Design review of a nanobody against thiamine-phosphate synthase

The target was thiamine-phosphate synthase, with this sequence: MSFKFPRVYPILDASFLPASGRRAFLHDLGSALADAGVTLLEYRNKFGSDAEIRADAEALRAAMPEEQVKLILDDRADLVEGVGFDGVHVDAGDVPVREARRVVGSGRLVGTYAGGETLLPGVLDEPANYFAIGPVFSTTTKQTEKRPIGVEGVRRLRTQAGPEVVLTAAAGITLESAPRVIEAGATTVAAAAAIFTADDPAAEVRRWLQRLAEI

The starting nanobody, numbered sequentially along its chain, was: QVQLVESGGGLVQAGDSLRLSCAASGRTDGIAPMAWFRQAPGKEREFVAAITWIGDTLYYADSVRGRFTISKDNAKNTVNLRMNSLKSEDTAIYYCAARDYDDSYSSSSSEDDFYWGQGTQVTVSS

Modelled complex:
């Protein structure tokens, strides 16, 4: 049975997690997110040890049952099976994507970055299930970042990708802007701080899901 | 036009202490210094220490654990590295790294997630 990609893809970066009481925090947060209707979530930890990543991932898995939520691990394809996750998100490129697919197998999800102003050459032929695009919005004060592509950039990339490709749009998307990003052709919108710095992340993600269901 | 400015480097004797500081300047909306890396001559840049901006979780490389302390000052948008019991092998250019803490990109490569300072030299004589 194929997985239906939701409208909202929360990105839980370890930077949002407390220094202590972390297991209990993740159990409560994961349970609340699942109850709010989250069906796809990424866990990302750039600096954590293997032990920290495994502990966080196991806490999330316990709170978010696999029959209810697909859990995606950032980068670490090698840890996916051991922590009971459903897939991995990896850097763009034929070698990283093919290696991730080999490690996680045909039954798990693989995601990768597919481009911003234009699609990366050959990226849609890689064995991934979803393709991230962006940045859609971001601060305009950054001199070294890629330029935001906006709603029209999403529309352009949808045209280039065709109607069947799962496009996950990321960066700078708010509850107010998300509907136009979906209408422009994104399958899914990804968000990190917009959800996880809210006073109640589960209530916030519920608002996103409800708002995007009205489209 | 984000600029990361490291300061506090210099020449010291083995066993001495130094304090490095990194401040973000220019238009810094959503950008916070959060990590230190270092690069010795002829070697790859290596991780030293990081602090998460919201959760205050501390990370250290094994080679500096117990000797170095990372901290941040939210009001000044700075990150500091106190380096105690310095050894000759700590000699390196120390780089500040910053990240957009308000918006994380799942669409970006991991290397594109950081802004880098120009570095400050630390030299530890035996």
């Amino acid at each position: 049975m194929s997985f239906k990609f939701p409208r909202v893809y929360p990105i839980l970066d370890a930077s949002f997690l407390p220094a202590s009481g972390r297991r209990a925090f993740l159990h409560d947060l994961g349970s609340a997110l699942a109850d709010a209707g989250v069906t796809l979530l990424e866990y990302r930890n750039k600096f954590g040890s293997d032990a920290e990543i495994r502990a966080d991932a196991e806490a999330l898995r316990a709170a978010m049952p696999e029959e209810q939520v697909k859990l995606i691990l950032d980068d670490r394809a090698d840890l996916v099976e051991g922590v009971g996750f459903d897939g991995v998100h990896v850097d763009a490129g034929d070698v990283p994507v093919r290696e991730a697919r080999r490690v996680v197998g045909s039954g798990r999800l693989v995601g990768t970055y597919a481009g911003g102003e234009t699609l990366l050459p050959g990226v849609l032929d890689e064995p991934a299930n979803y393709f991230a695009i962006g940045p859609v919005f971001s601060t305009t004060t950054k001199q070294t970042e890629k330029r935001p592509i906006g709603v029209e950039g999403v529309r352009r990339l949808r045209t280039q990708a065709g109607p069947e490709v799962v496009l996950t749009a990321a960066a700078g998307i708010t509850l107010e802007s998300a509907p136009r990003v979906i209408e422009a052709g994104a399958t899914t919108v990804a968000a990190a701080a917009a959800i996880f710095t809210a006073d109640d992340p589960a209530a916030e993600v519920r608002r996103w899901l409800q708002r995007l269901a009205e489209i | 036009q984000v600029q990361l400015v490291e300061s506090g480097g210099g020449l010291v004797q083995a066993g001495d202490s130094l304090r490095l500081s990194c401040a973000a300047s220019g238009r810094t909306d959503g950008i916070a210094p959060m990590a230190w890396f270092r690069q010795a001559p002829g070697k790859e840049r290596e991780f030293v220490a990081a602090i998460t901006w919201i959760g205050d979780t501390l990370y250290y490389a094994d080679s500096v654990r117990g000797r170095f302390t990372i901290s941040k000052d939210n009001a000044k948008n700075t990150v500091n590295l106190r380096m105690n019991s310095l050894k000759s092998e700590d000699t390196a250019i120390y780089y500040c790294a910053a990240r957009d803490y308000d918006d994380s990109y799942s669409s970006s490569s991991s290397e594109d997630d950081f802004y880098w300072g120009q570095g400050t030299q630390v030299t530890v004589s035996s």

All structures and changes in binding described here were predicted, not measured.

The first mutant, I31L+D56N, was expected to bind less avidly than the starting design, which served as the reference. Binder position 31 in CDR1 had no stable target contact with either side chain, and position 56 in CDR2 only grazed target A19 with or without its charge. Nearby, binder M34 left target F47, while binder P33 and A35 settled against it. The contacts did not explain the loss, and neither swap was kept.

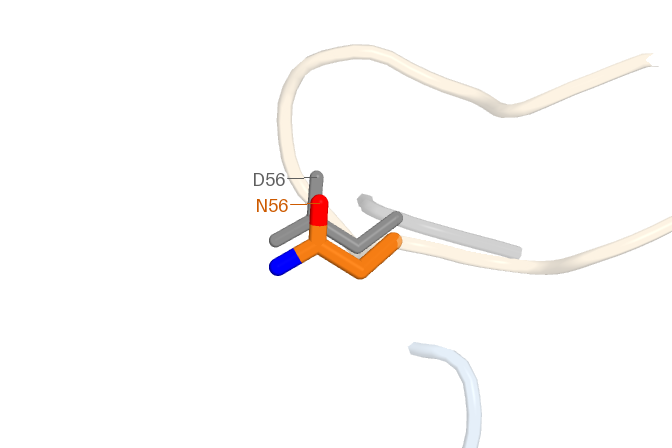
D56N, with the old side chain gray and the new one orange; target residues, blue in these close-ups, are too distant to be drawn here. The close-ups each come from a single predicted structure, whose polar contacts are dashed; the text goes by what most predictions agree on, which may be fewer bonds.

With Y105L+S108T, both in CDR3, predicted binding held about level. Binder Y105 had rested on target P135 and A171, whereas the leucine lay against target Y113, G134, P135 and A170. Binder S108 had no steady partner, but the threonine hydrogen-bonded to target D91. The new contacts brought no clear advantage, and the reference stayed.

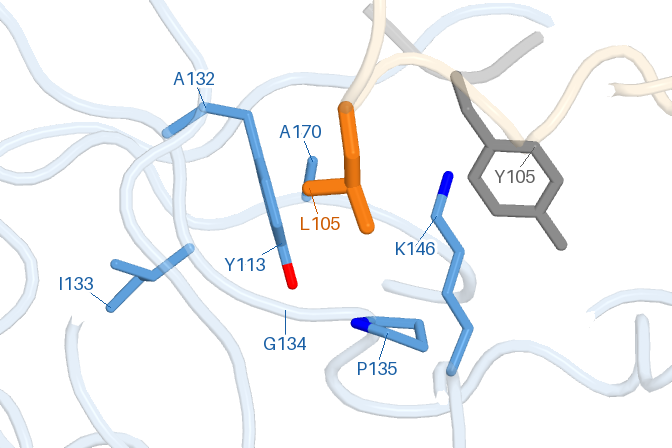
Y105L among target Y113, G134, P135 and A170, with the old binder laid onto the new pose.

Benchmarked against the reference, Y59F+R99S ranked far lower for predicted binding. In CDR2, binder Y59 had packed against target F47, G48 and E52 and hydrogen-bonded to E52. In CDR3, R99 had formed a salt bridge with target D13. Phenylalanine lacks the hydroxyl for the first bond, and serine lacks the charge and reach for the second. The mutant could not be placed reliably on the target, and either loss may have been responsible.

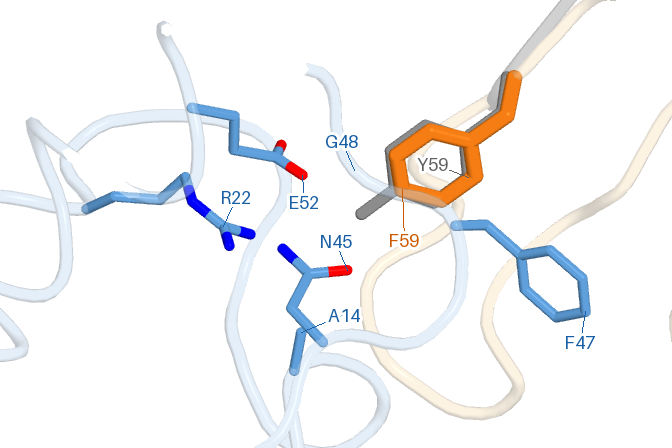
Y59F near target F47, G48 and E52.

Under the CDR3 swaps D100S+S106D, the modelled interaction was disfavoured. Binder position 100 had no lasting contact before or after. S106 had brushed target R44 and H89, and the aspartate lost even that instead of pairing with the arginine. A carboxylate may have been unwelcome so near target E42 and the nonpolar I11 and A170, though this swap was not tested alone.

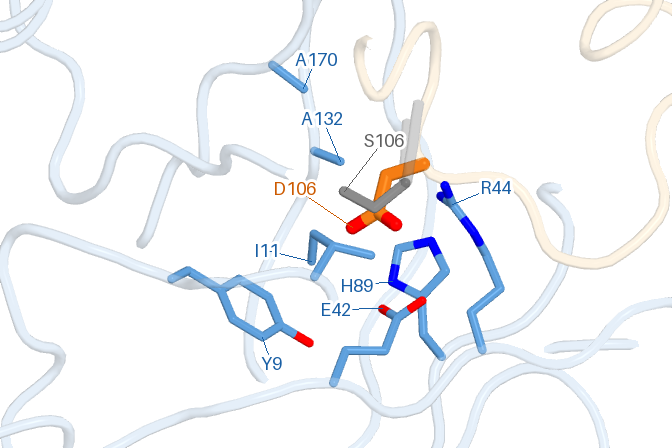
S106D with target I11, E42, R44, H89 and A170.

In mutant T57Y+D102S, predicted binding was greatly diminished. Binder T57 in CDR2 had lightly touched target L17, P18, A19, R22 and E52, and D102 in CDR3 had lain against target A193. No dependable pose emerged for the mutant. A tyrosine may have been too large for the space at 57, but the shortened, uncharged side chain at 102 could also have mattered.

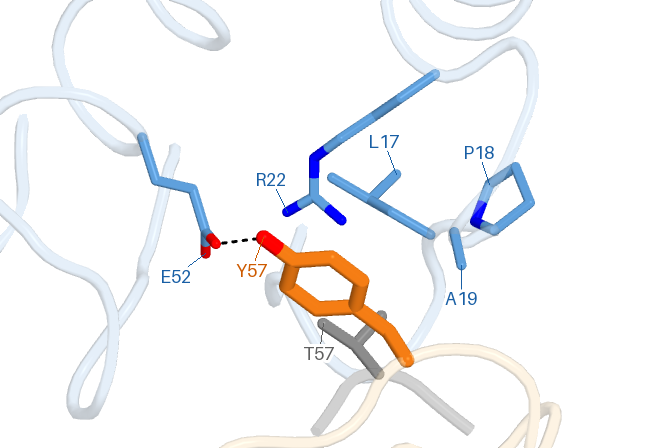
T57Y beside target L17, P18, A19, R22 and E52.

The CDR2 mutant G55L+Y59L was compared with the reference, and its computed binding was judged far worse. The backbone of binder G55 had hydrogen-bonded to the backbone of target S15 and A19, a close approach that a leucine could obstruct. Leucine at 59 also gave up the aromatic ring and the hydroxyl that had bonded to target E52. Again the pose was too uncertain to show new contacts.

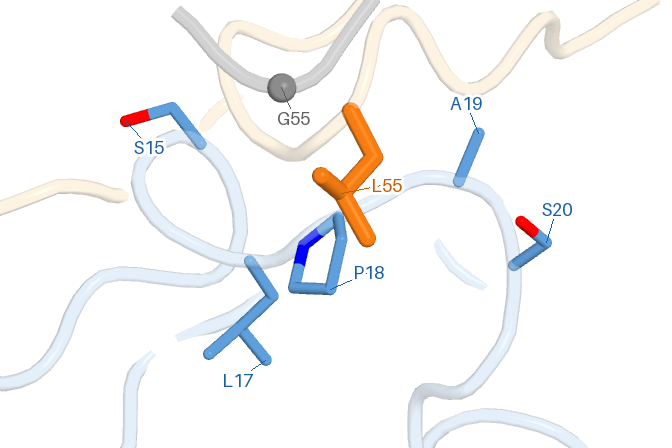
G55L near target S15, L17, P18 and A19, with the mutant laid onto the earlier design's pose.

The binder with Y105L+S106V was expected to bind more avidly than the reference, and it replaced it. The pose shifted. Binder L105 reached target Y9, I11, H89 and A170, largely on the strands, while V106 took over the patch of target Y113, G134, P135 and A170 and made a backbone hydrogen bond to K146. Binder Y101 also met target D13, and S104 met target R44. Since Y105L had brought no gain alongside S108T, the benefit probably depended on the valine, with the neighbouring hydrophobic side chains each finding a surface to bury against.

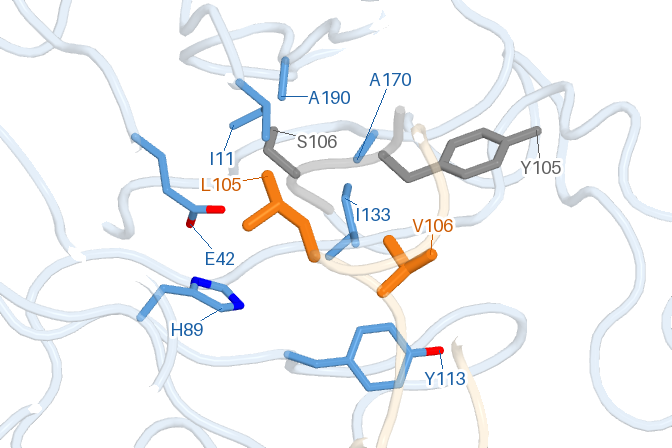
Y105L+S106V among target I11, H89, Y113, I133 and A170, with the old binder laid onto the new pose.

Predicted binding with R27K+D100G was essentially unchanged. In the new pose, binder R27 in CDR1 had hydrogen-bonded to the backbone of target T139, and D100 in CDR3 had rested on target T140. Both contacts disappeared, while binder Y101 picked up target A193. The contacts with this target loop therefore seemed dispensable, but the swaps were not adopted.

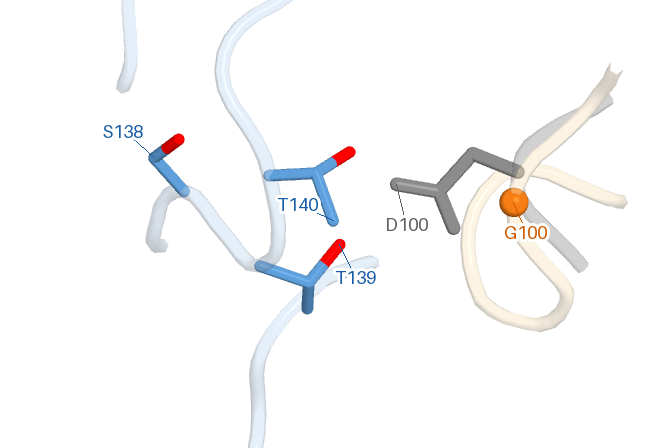
D100G next to target S138, T139 and T140.

Set against the reference, the CDR3 mutant D103L+L105P ranked about equally for predicted binding. Binder position 103 stayed at the margin, skimming target A171 as either residue. Proline at 105 kept target A170 but lost the leucine's contacts with Y9, I11 and H89. The contacts did not show why this cost so little, and the reference was retained.

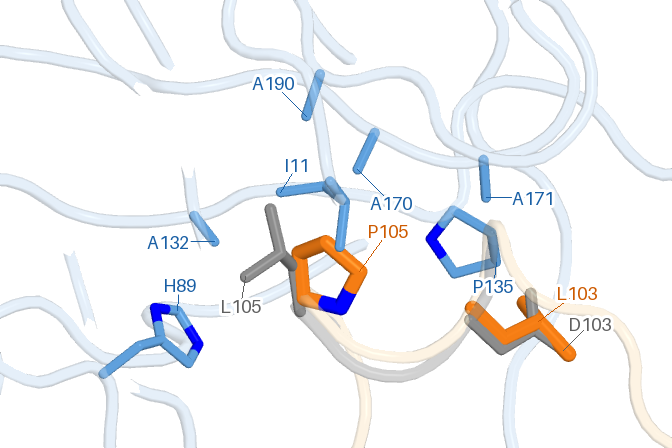
D103L+L105P with target I11, H89, P135, A170 and A171.

Under W53Q+V106L, the modelled interaction was favoured, and this mutant became the reference. Binder position 53 in CDR2 made no steady contact as tryptophan or glutamine. Leucine at 106 kept the valine's partners and extended to target A132 and I133. Binder D102 and S107 gained backbone hydrogen bonds to target A171 and A92, respectively, although some other CDR3 contacts were lost. Better filling of the hydrophobic pocket was the likelier explanation, but an indirect effect of W53Q could not be excluded.

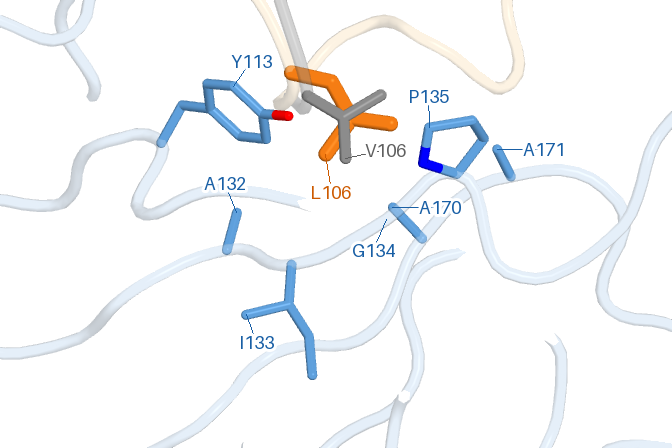
V106L against target Y113, A132, I133, G134, P135 and A170.

Mutant G55V+D102E+D113L showed sharply diminished binding in the prediction. Valine at binder position 55 pressed on target L17 and P18 and lost the backbone bond to S15. Glutamate at 102 traded target A171 for T139 and the backbone of A193. In CDR3, binder D113 had formed salt bridges with target R44 and K46, whereas leucine could only lean on K46. Leaving these basic residues without their acidic partner was a plausible cost, though the three swaps could not be separated.

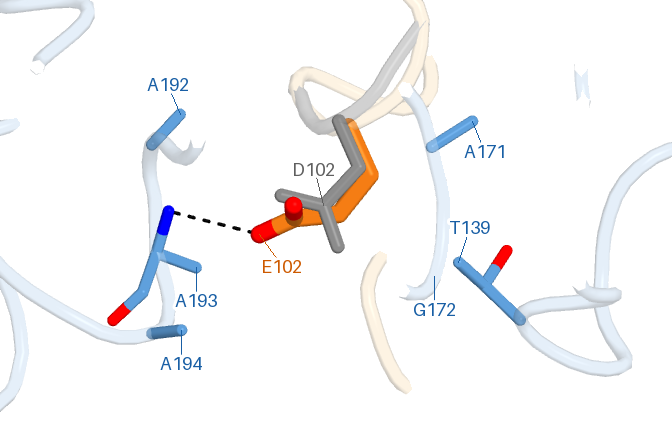
D102E near target T139, A171 and A193.

When G30S+G55V was weighed against the reference, its computed binding was judged worse. Serine at binder position 30 in CDR1 made only a glancing contact with target T140. V55 again sat on target P18 without the backbone bond to S15, and binder D102 lost its backbone bond to target A171. The recurring loss at 55 suggested that glycine suited this tight approach. The milder decline here hinted that G55V was only part of the previous mutant's problem.

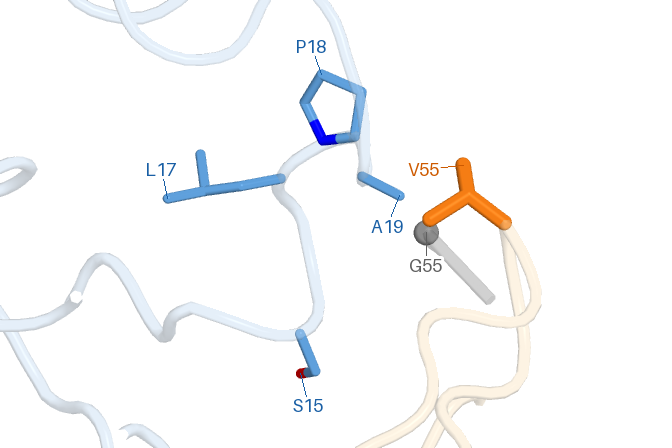
G55V beside target S15, L17, P18 and A19.

The binder with R99Y+D102E+S110R, all in CDR3, was expected to bind more avidly than the reference and took its place. Binder R99 had paired with target D13 but also sat near the like-charged target R44. The neutral tyrosine hydrogen-bonded to both and packed against D13 and K46, which probably relieved repulsion while keeping the site filled. Binder E102 stayed on target A171 without the earlier backbone bond, and R110 barely reached target K46 and D91. R99Y offered the clearest rationale, but it was never isolated.

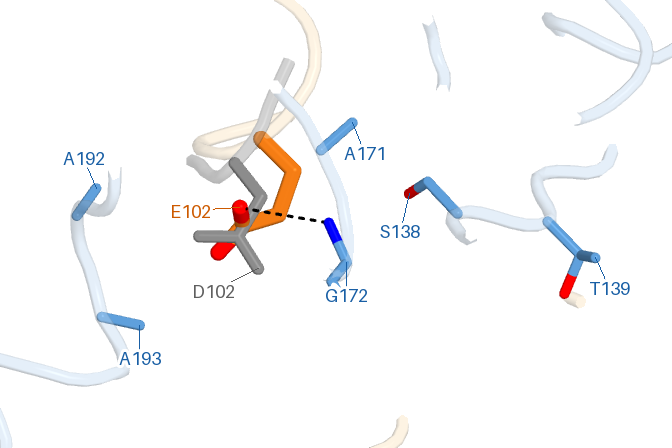
D102E with target T139, A171, G172 and A193.

With G55F+Y59K in CDR2, predicted binding worsened greatly, and the reference stood. Binder G55 had by then only skirted the target loop, whereas phenylalanine lay against target F16, L17, P18 and F25. Lysine at 59 formed a salt bridge with target E52, but it gave up the tyrosine's packing on target F47 and G48 and brought a positive charge near target R22. That repulsion, the lost ring or crowding at 55 may have outweighed the added contacts.

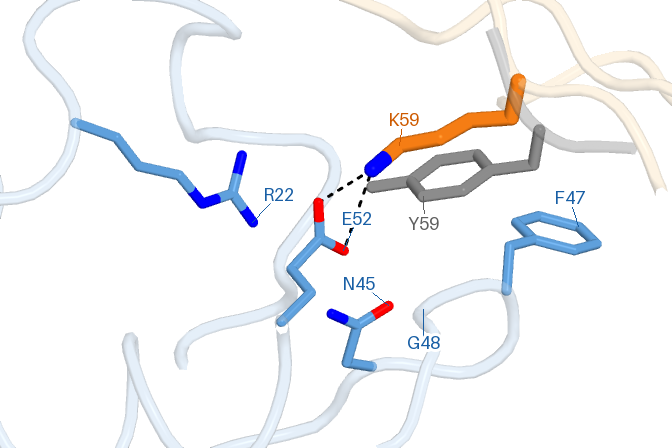
Y59K among target R22, F47, G48 and E52.

The best design overall carried W53Q, R99Y, D102E, Y105L, S106L and S110R. It ranked far above the start for predicted binding, with a confidently modelled interface, and its sequence was: QVQLVESGGGLVQAGDSLRLSCAASGRTDGIAPMAWFRQAPGKEREFVAAITQIGDTLYYADSVRGRFTISKDNAKNTVNLRMNSLKSEDTAIYYCAAYDYEDSLLSSSREDDFYWGQGTQVTVSS

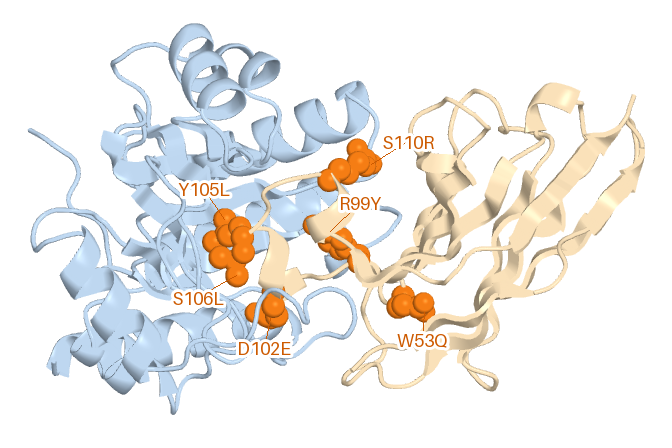
The whole final complex, with the target pale blue, the binder pale orange and the side chains that differ from the start as orange spheres.

The predictions favoured aliphatic side chains at the tip of CDR3, with leucine at binder position 106 against target Y113, A132 to P135 and A170, and leucine at 105 against target Y9, I11 and H89, although proline was tolerated at 105. At the mixed charges of target D13 and R44, they favoured a design with a neutral, hydrogen-bonding tyrosine at 99. They also supported keeping the acidic binder D113 opposite target K46. Target F47 remained a nonpolar anchor, covered by binder P33, A35, F47, A50, Y59 and F114, with the Y59 hydroxyl reaching target E52.

The swaps to avoid, on these predictions, were any side chain at binder G55 and any replacement of Y59, since every such mutant ranked lower. Aspartate at 106, bulk at 57 and loss of the charge at 102 or 113 also appeared only in lower-ranked mutants. All of these swaps came in combination with others, so the repeated results at 55 and 59 were the firmest warnings.